Designing a minibinder for a Rhodomicrobium zinc metallopeptidase

A phenylalanine projects from a loop of the target, a neutral zinc metallopeptidase from Rhodomicrobium, and the third and fourth helices of an 88-residue minibinder gather around its ring.

Target sequence: MHMPSGEPRTHEDFEVAARAIWRDLPEQFRAVLGDVTVEVADFADAETLQDLSIRDPYELLGLYHGVGLPSKSVSDPMCLPDRIFLYRIPILNYARENREPVRGVIHHVLIHEIGHHFGFSDADMDEIESGG

Starting binder sequence: PPPGEIRVYAYSEEGYRRQIEAVRRQPGTREENLRAIERIFRENGNPELLVRHAAAMRKRQAGEPLTAADERAIADTMELFRLLPRLN

Predicted complex (target, then binder):
Amino acid sequence: MHMPSGEPRTHEDFEVAARAIWRDLPEQFRAVLGDVTVEVADFADAETLQDLSIRDPYELLGLYHGVGLPSKSVSDPMCLPDRIFLYRIPILNYARENREPVRGVIHHVLIHEIGHHFGFSDADMDEIESGG
Amino acid sequence: PPPGEIRVYAYSEEGYRRQIEAVRRQPGTREENLRAIERIFRENGNPELLVRHAAAMRKRQAGEPLTAADERAIADTMELFRLLPRLN
């Protein structure tokens, strides 16, 4: 059992949880994801929310920025690495409202955003998550 | 039609440009990522699947017809993804 004495709460707790989830991925996934970074913030900044036309910052739990692995196979090496953002306060709020473990919500958000790195659309991810 | 979803996990054109700026601010990690890609092609136990998946997804994004092999690569990669929740 790797759980600390409580659920993740702080930026550091979220970073530790994200790293643990990352470390537990199969090697095939980790090898591909070596050029993806994960960042934790309390909320998306105002510019990001405006660009996405999101009025309630609590609605955005995570965000994938990048061209994805399919596009990188034709990209020059100078192309930016993809980035995943985890938004701490929205995630904590979601976990509380839905009575779900915080680590489980972090895991779900992280896997969903990793899917975008592999080029999966939201529809693809819906199929993955609902299939069984 | 109704406005967008209440949860958004999306790529954006502005986000793409911000990503370019972010790499310029993060010296050193880019080289590690480039070496990781090179290592993937050299050392991964199933590099052909991911190469085929990437090519197939590129065709789908471009609106090109997919072959049976393309569809298999995408489906196999989706199956690998279905394993990830079981690691929770």
């Amino acid at each position: 059992m790797h759980m600390p004495s409580g659920e993740p709460r702080t930026h550091e707790d979220f970073e530790v949880a994200a790293r643990a989830i990352w470390r537990d991925l199969p090697e095939q996934f980790r090898a591909v994801l070596g050029d993806v970074t994960v960042e934790v913030a309390d909320f998306a900044d105002a510019e990001t929310l405006q660009d996405l036309s999101i009025r309630d910052p609590y609605e955005l739990l995570g965000l994938y920025h990048g061209v994805g692995l399919p596009s990188k196979s034709v990209s020059d090496p100078m192309c930016l690495p993809d980035r995943i953002f985890l938004y701490r306060i929205p995630i904590l709020n979601y976990a509380r409202e839905n009575r779900e473990p915080v680590r489980g919500v972090i895991h779900h958000v992280l896997i969903h955003e990793i899917g975008h790195h592999f080029g999966f659309s939201d529809a693809d991810m819906d199929e993955i998550e609902s299939g069984g | 039609p109704p406005p967008g979803e209440i949860r958004v996990y999306a790529y954006s054109e502005e986000g793409y440009r911000r990503q370019i700026e972010a790499v310029r601010r993060q010296p050193g990690t880019r080289e590690e990522n480039l070496r990781a890609i090179e290592r993937i092609f050299r050392e991964n136990g199933n590099p052909e699947l991911l190469v085929r998946h990437a090519a197939a997804m590129r065709k789908r994004q471009a609106g090109e017809p997919l072959t049976a092999a393309d569809e298999r690569a995408i489906a196999d990669t989706m199956e690998l993804f279905r394993l990830l929740p079981r690691l929770n």

That residue is target Phe120, and it meets binder His53, Met57, Thr77, Met78 and Phe81. Each trial mutates the working design, meaning the best binder so far, and is compared with it. All structures and changes in binding are computed, and none has been checked by experiment.

1. In the variant taking serine 12 to methionine and leucine 84 to arginine, predicted binding is weaker than in the working design, which is retained. Ser12, in the binder's strand, has no lasting contact, whereas Leu84, in helix 4, lies against target Leu25, Pro26, Phe29 and Ile111. The variant cannot be placed reliably on the target. A charge in this nonpolar patch is the likely cause, though this trial does not separate the mutations.

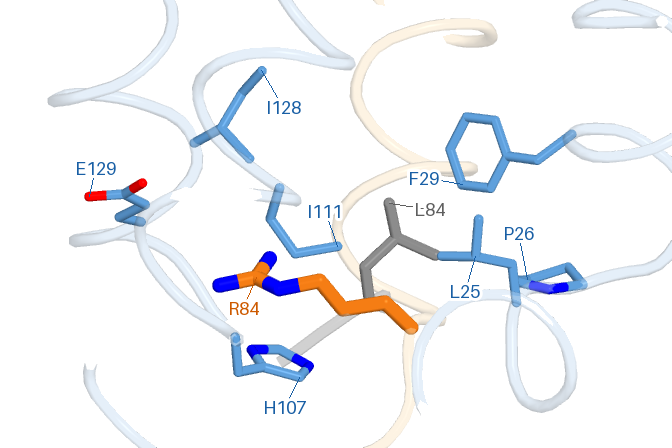
Leucine 84 to arginine, with the old side chain gray, the new one orange and target residues, including Leu25, Pro26, Phe29 and Ile111, blue. Only one of the repeated predictions is pictured each time, with dashes for its possible hydrogen bonds; only those that persist from model to model count as bonds in the text.

2. Changing glutamate 5 to aspartate and glutamine 61 to arginine likely leaves complex formation about the same. Binder position 5, in a loop, has no steady partner either way. In helix 3, Gln61 grazes target Ser71 and Gly119, and arginine grazes only Gly119. The binder shifts, and its Glu38 gains a hydrogen bond to the backbone of target Glu27, without evident benefit. Neither mutation is kept.

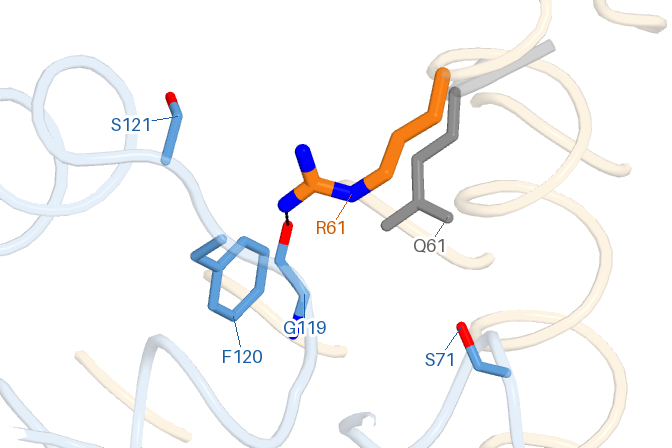
Glutamine 61 to arginine, near target Ser71 and Gly119.

3. Once leucine 84 to arginine is introduced alone, the modelled interaction weakens, and the mutation is discarded. Again no dependable bound structure emerges, so the change at position 12 is not needed for a loss. Arginine is costly to strip of water, and the nonpolar target side chains around binder Leu84 probably offer little in return.

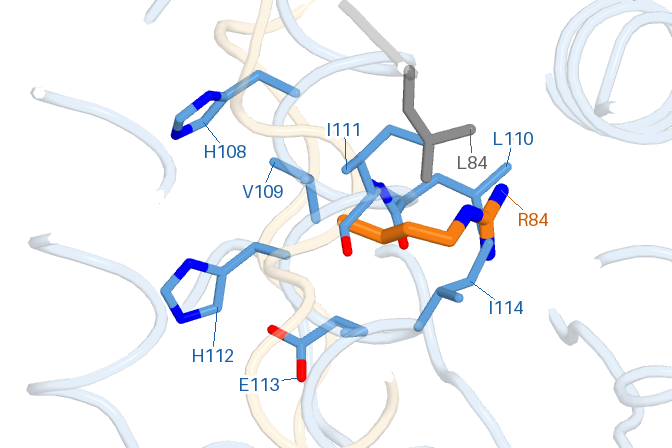
Leucine 84 to arginine, with the variant laid onto the earlier pose and target His108 through Ile114 drawn.

4. With isoleucine 6 to histidine installed, the design is expected to be a superior binder, and it becomes the working design. Neither residue at this loop position holds a contact with the target. The binder repositions and its Met78 now touches target Asp124, but the contacts give no direct explanation for the gain.

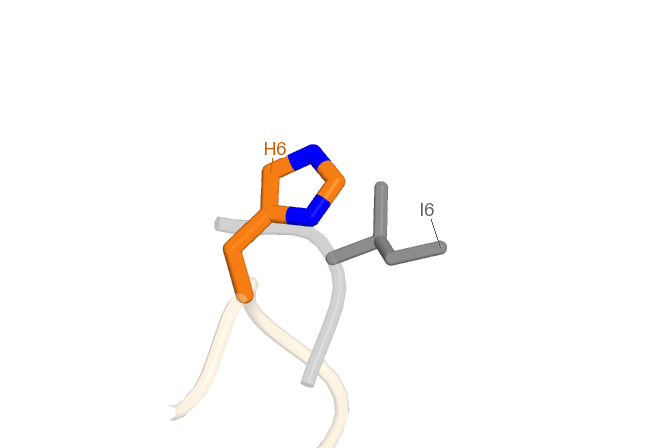
Isoleucine 6 to histidine, with the old binder laid onto the new pose and no target residue near enough to draw.

5. In the variant with arginine 7 to glutamine and leucine 34 to threonine, the computed hold on the target is stronger, and both mutations are kept. Binder position 7, in the strand, has no stable contact before or after. In helix 2, Leu34 only brushes target Asp24 and Pro26, while threonine settles against Pro26. The smaller side chain may fit more closely, but either mutation could be responsible.

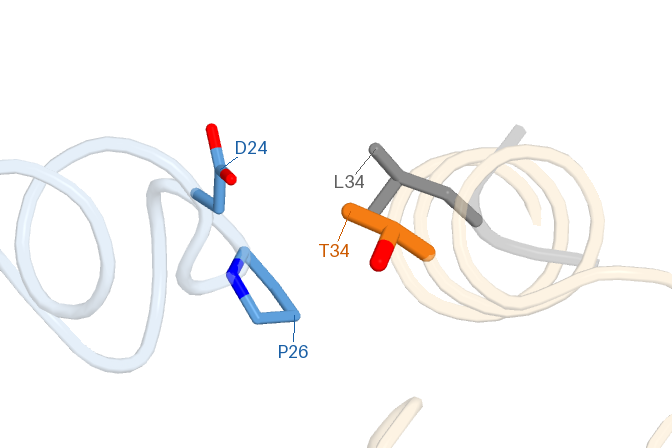
Leucine 34 to threonine, beside target Asp24 and Pro26.

6. Mutating phenylalanine 41 to isoleucine and phenylalanine 81 to valine likely disfavors complex formation greatly, so both rings stay. Binder Phe81 reaches from helix 4 into a hydrophobic pocket of target Phe29, Ile111, Ile114, Gly115, Phe118, Phe120 and Ile128. Valine reaches only Ile128. In helix 2, position 41 keeps target Gln28 but loses Phe29. An underfilled pocket is a plausible cause, although both mutations remove packing.

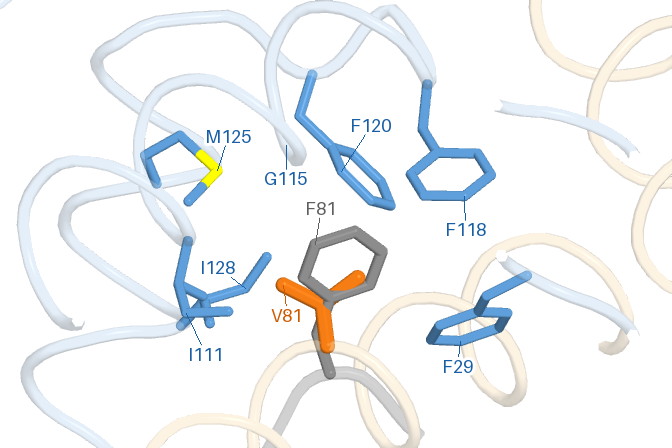
Phenylalanine 81 to valine, among target Phe29, Phe118, Phe120 and Ile128.

7. Once isoleucine 37 is changed to leucine, the predicted interaction weakens, and isoleucine is retained. Ile37, in binder helix 2, rests on target Pro26, which leucine scarcely reaches. These side chains are isomers, so the position of the branch appears to matter for the fit against the proline ring.

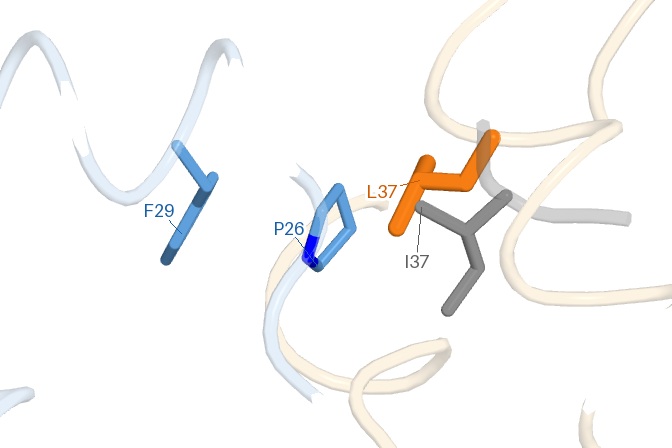
Isoleucine 37 to leucine, beside target Pro26 and Phe29.

8. With histidine 53 to tyrosine and arginine 86 to glutamate in place, the binder is predicted to be far inferior, and both are dropped. Binder His53, in helix 3, hydrogen bonds to the backbone of target Phe118 and lies against Phe118 and Phe120. Binder Arg86, in helix 4, touches target His107 and hydrogen bonds to His108. The variant has no trustworthy placement, and disrupting either set of contacts could explain the loss.

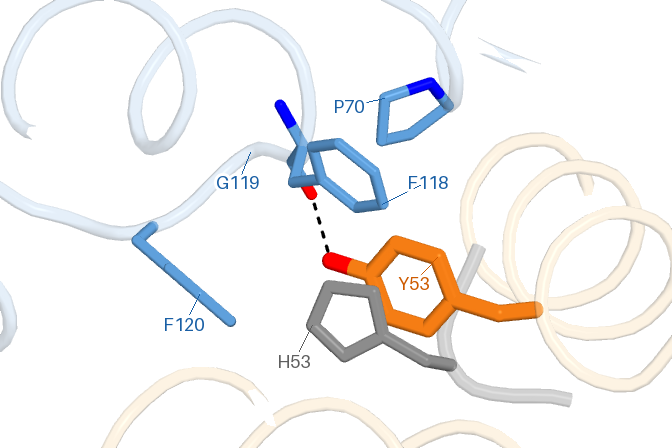
Histidine 53 to tyrosine, near target Pro70, Phe118 and Phe120.

9. In the glutamate 38 to lysine variant, the modelled association is weaker than in the working design, so glutamate stays. This helix 2 position trades packing on target Pro26 for a salt bridge with target Asp24. Binder Thr34 also leaves Pro26, while binder Phe41 gains it and binder Asn88 reaches target His107. The new contacts, salt bridge included, apparently do not repay the rearrangement.

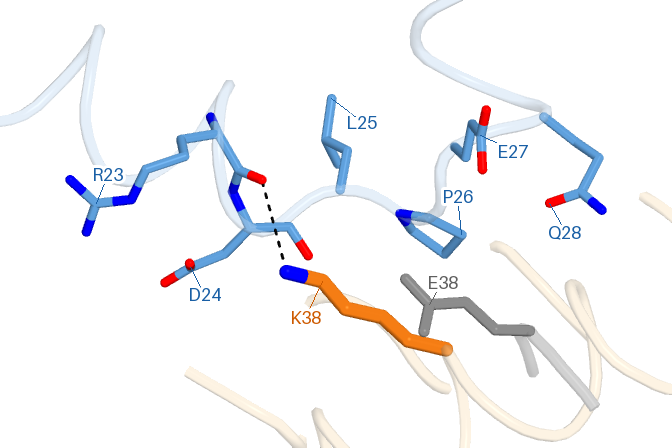
Glutamate 38 to lysine, alongside target Asp24, Pro26 and Glu27.

10. Leucine 84 to tyrosine likely hinders complex formation severely and is not kept. Binder Leu84 touches target Pro26, Phe29 and Ile111. Tyrosine adds target Leu25, His107 and a hydrogen bond to the Ile21 backbone, but loses Phe29. Together with the arginine result, this suggests a site suited to a compact, nonpolar side chain.

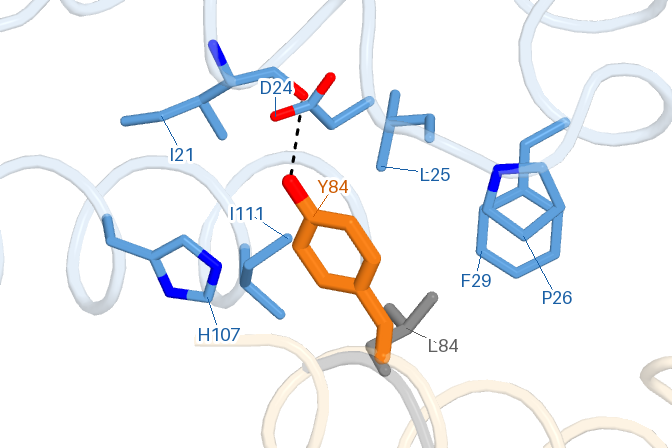
Leucine 84 to tyrosine, among target Ile21, Leu25, Pro26, Phe29 and Ile111.

11. Once histidine 53 to lysine and arginine 86 to lysine are introduced, the computed interaction weakens sharply, and both are discarded. No reliable complex is obtained. Lysine preserves the charge at binder position 86, yet may lack the geometry for the original hydrogen bonds to target Phe118 and His108. Since the same positions change together again, their effects remain entangled.

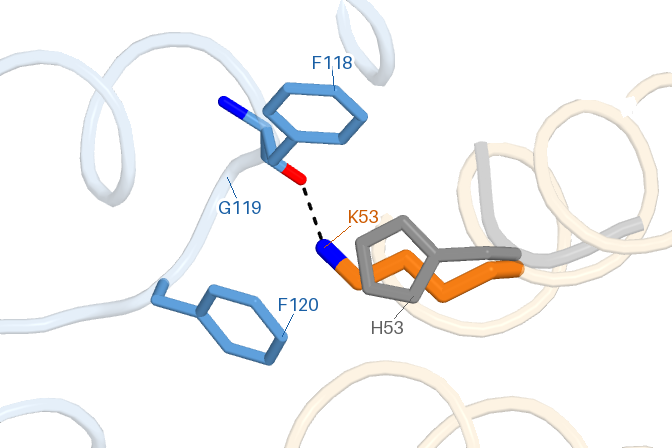
Histidine 53 to lysine, near target Phe118, Gly119 and Phe120.

12. With arginine 30 to tryptophan installed, the design is predicted to bind better, and the mutation is carried forward. Arg30, in binder helix 2, only skims target His107, whereas tryptophan lies against it, plausibly because a broad, uncharged ring suits the histidine. Elsewhere, binder Asn46 gains a hydrogen bond to target Gln28, and binder Glu38 meets target Glu27 despite their like charges.

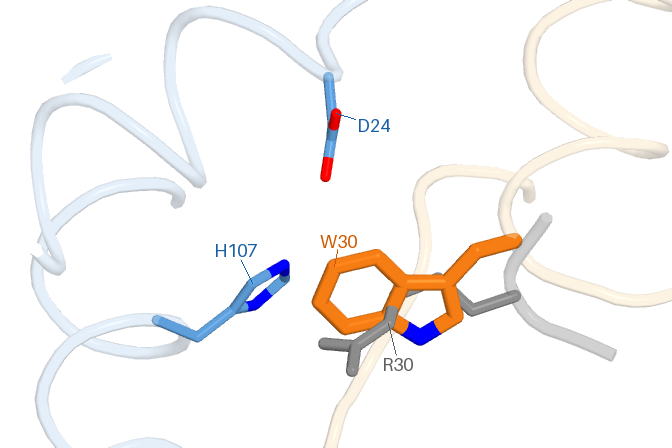
Arginine 30 to tryptophan, near target Asp24 and His107.

13. In the variant with leucine 50 to glutamine and leucine 84 to lysine, expected binding is far weaker, and both leucines stay. Binder Leu50, in helix 3, covers target Gln28, Val32 and Phe118, while Leu84 occupies its nonpolar patch. The variant's placement is uncertain. Both mutations put polar groups where largely hydrophobic surfaces meet, which probably accounts for the loss.

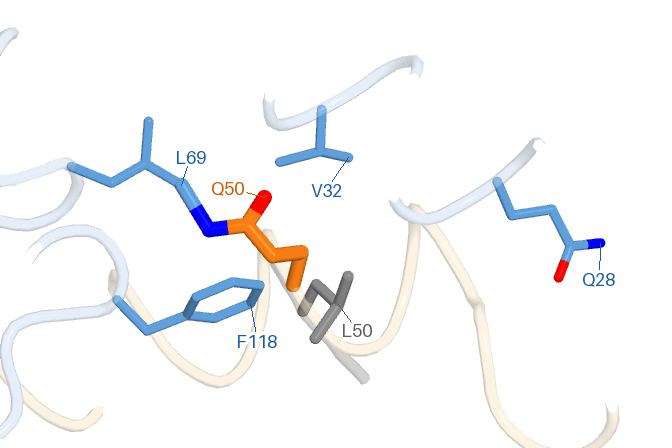
Leucine 50 to glutamine, near target Gln28, Val32 and Phe118.

14. Changing alanine 54 to methionine and arginine 86 to phenylalanine likely works strongly against complex formation, and neither is kept. In binder helix 3, position 54 extends its contact from target Leu69 to Pro70 and Phe118. Binder Arg86 by now only grazes target His107 and Glu129, and phenylalanine lies on His108 and Ile111. Binder Arg24 gains a hydrogen bond to the target backbone, while Thr34 loses one. These contacts do not explain so large a decline.

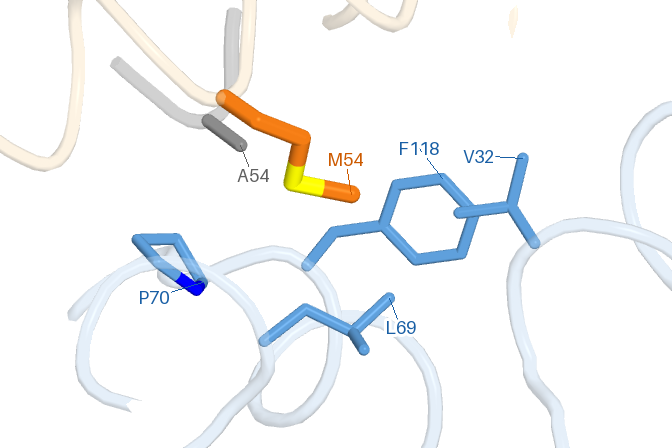
Alanine 54 to methionine, near target Leu69, Pro70 and Phe118.

15. Once histidine 6 to proline and proline 85 to phenylalanine are introduced, the predicted interaction strengthens, and both join the working design. In binder helix 4, Pro85 offers a backbone hydrogen bond to target His107, whereas phenylalanine nestles among target His108, Ile111, His112, Met125 and Ile128. Binder position 6, previously unengaged, meets target His65 and Val67. The binder shifts, pairing its Gln7 backbone with target Gly66 and setting its Val8 on target Leu63 and His65, while its Trp30 and Thr34 lose contacts. Both the aromatic packing and the strand pairing may contribute.

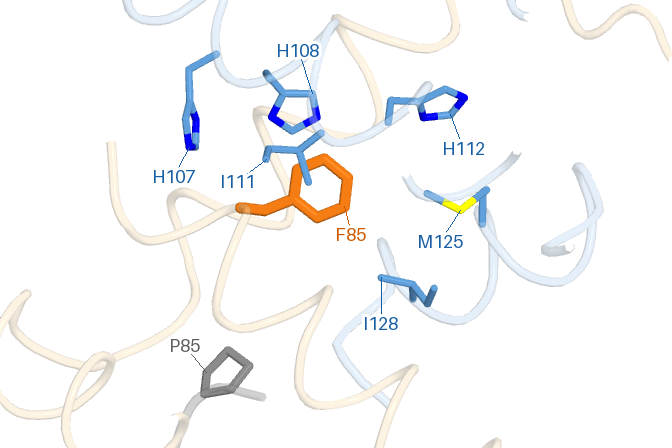
Proline 85 to phenylalanine, with the old binder laid onto the new pose, among target His108, Ile111, His112, Met125 and Ile128.

16. With tyrosine 11 to lysine in place, the design is expected to be a much poorer binder, so tyrosine stays. Tyr11, in the binder's strand, pairs its backbone with target Leu61 and Gly62, touches Val109 and His112, and hydrogen bonds to His108. Lysine holds no steady contact. The binder moves, and its Pro6, Gln7 and Val8 lose contacts too, suggesting that the ring anchors this whole segment.

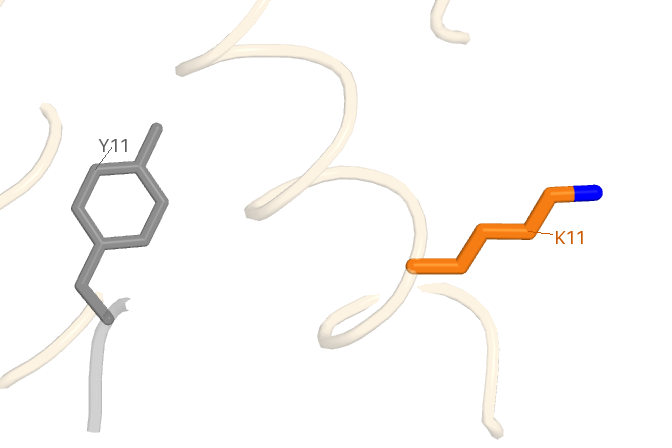
Tyrosine 11 to lysine, with the old binder laid onto the new pose and no target residue close enough to draw.

17. In the leucine 87 to tyrosine variant, computed binding is weaker, and the mutation is dropped. Leu87, in the binder's terminal loop, hardly meets target His107, while tyrosine lies along target Arg103, Gly104 and His107. However, binder Tyr9 leaves target Ser121, binder Arg17 leaves target Tyr94, and binder Arg18 loses its salt bridge to target Asp126. The local gain seems to cost more elsewhere.

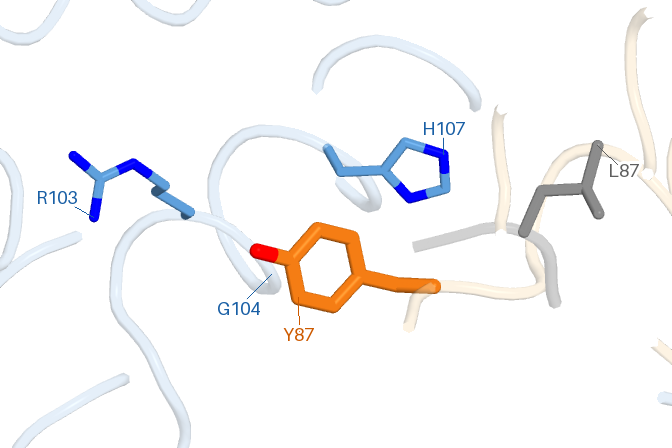
Leucine 87 to tyrosine, beside target Arg103, Gly104 and His107.

18. Mutating glutamine 19 to histidine and threonine 34 to leucine likely favors complex formation, and both are kept. In binder helix 1, Gln19 hydrogen bonds to target His108 and His112, whereas histidine bonds to Asp126 and Glu129, whose carboxylates may be better acceptors. Binder position 34 regains its original leucine and has no steady contact either way. Binder Pro6 gains target Gly66, while binder Arg82 loses a hydrogen bond to target Ile128 and binder Leu84 leaves target Leu25. Neither mutation's contribution is isolated.

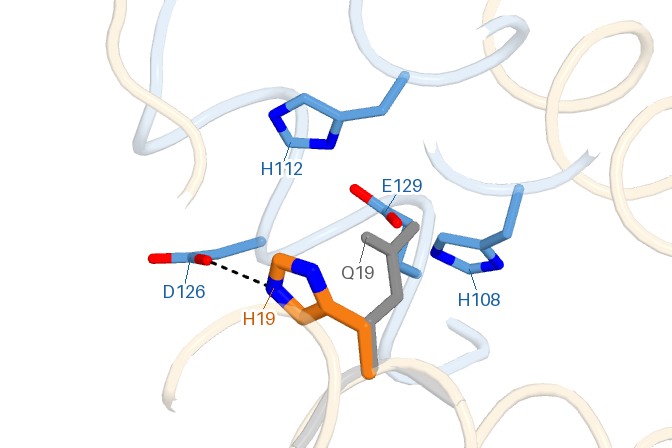
Glutamine 19 to histidine, near target His108, His112, Asp126 and Glu129.

The best design overall comes from trial 18 and differs from the start by Pro6, Gln7, His19, Trp30 and Phe85. It is predicted to bind far better than the starting binder, with a confidently modelled interface.

Final binder sequence: PPPGEPQVYAYSEEGYRRHIEAVRRQPGTWEENLRAIERIFRENGNPELLVRHAAAMRKRQAGEPLTAADERAIADTMELFRLLFRLN

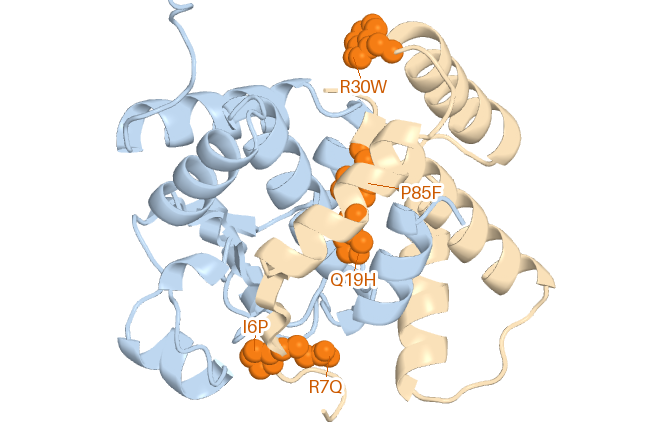
The whole final complex, with the target pale blue, the binder pale orange and side chains that differ from the start as orange spheres.

The predictions favor a binder with a closely fitted hydrophobic center. This means a large aromatic residue at position 81 for the pocket beside target Phe118 and Phe120, leucine at 84 against target Pro26 and Phe29, and isoleucine at 37 on Pro26. Binder Phe41, Leu50 and Phe85 appear to extend this surface, and binder His53 adds a hydrogen bond to the target backbone, though the evidence for these comes from paired mutations.

They also favor a binder strand paired with the target's Leu61 to Gly66 strand and anchored by tyrosine at position 11. A hydrogen bond donor at binder position 19 may suit target Asp126 and Glu129. They argue against charged or bulky residues at 84, lysine at 11 or 38, and probably small residues at 81 or polar ones at 50. Added contacts at the rim, as with tyrosine at 87, are not favored when established contacts elsewhere are lost.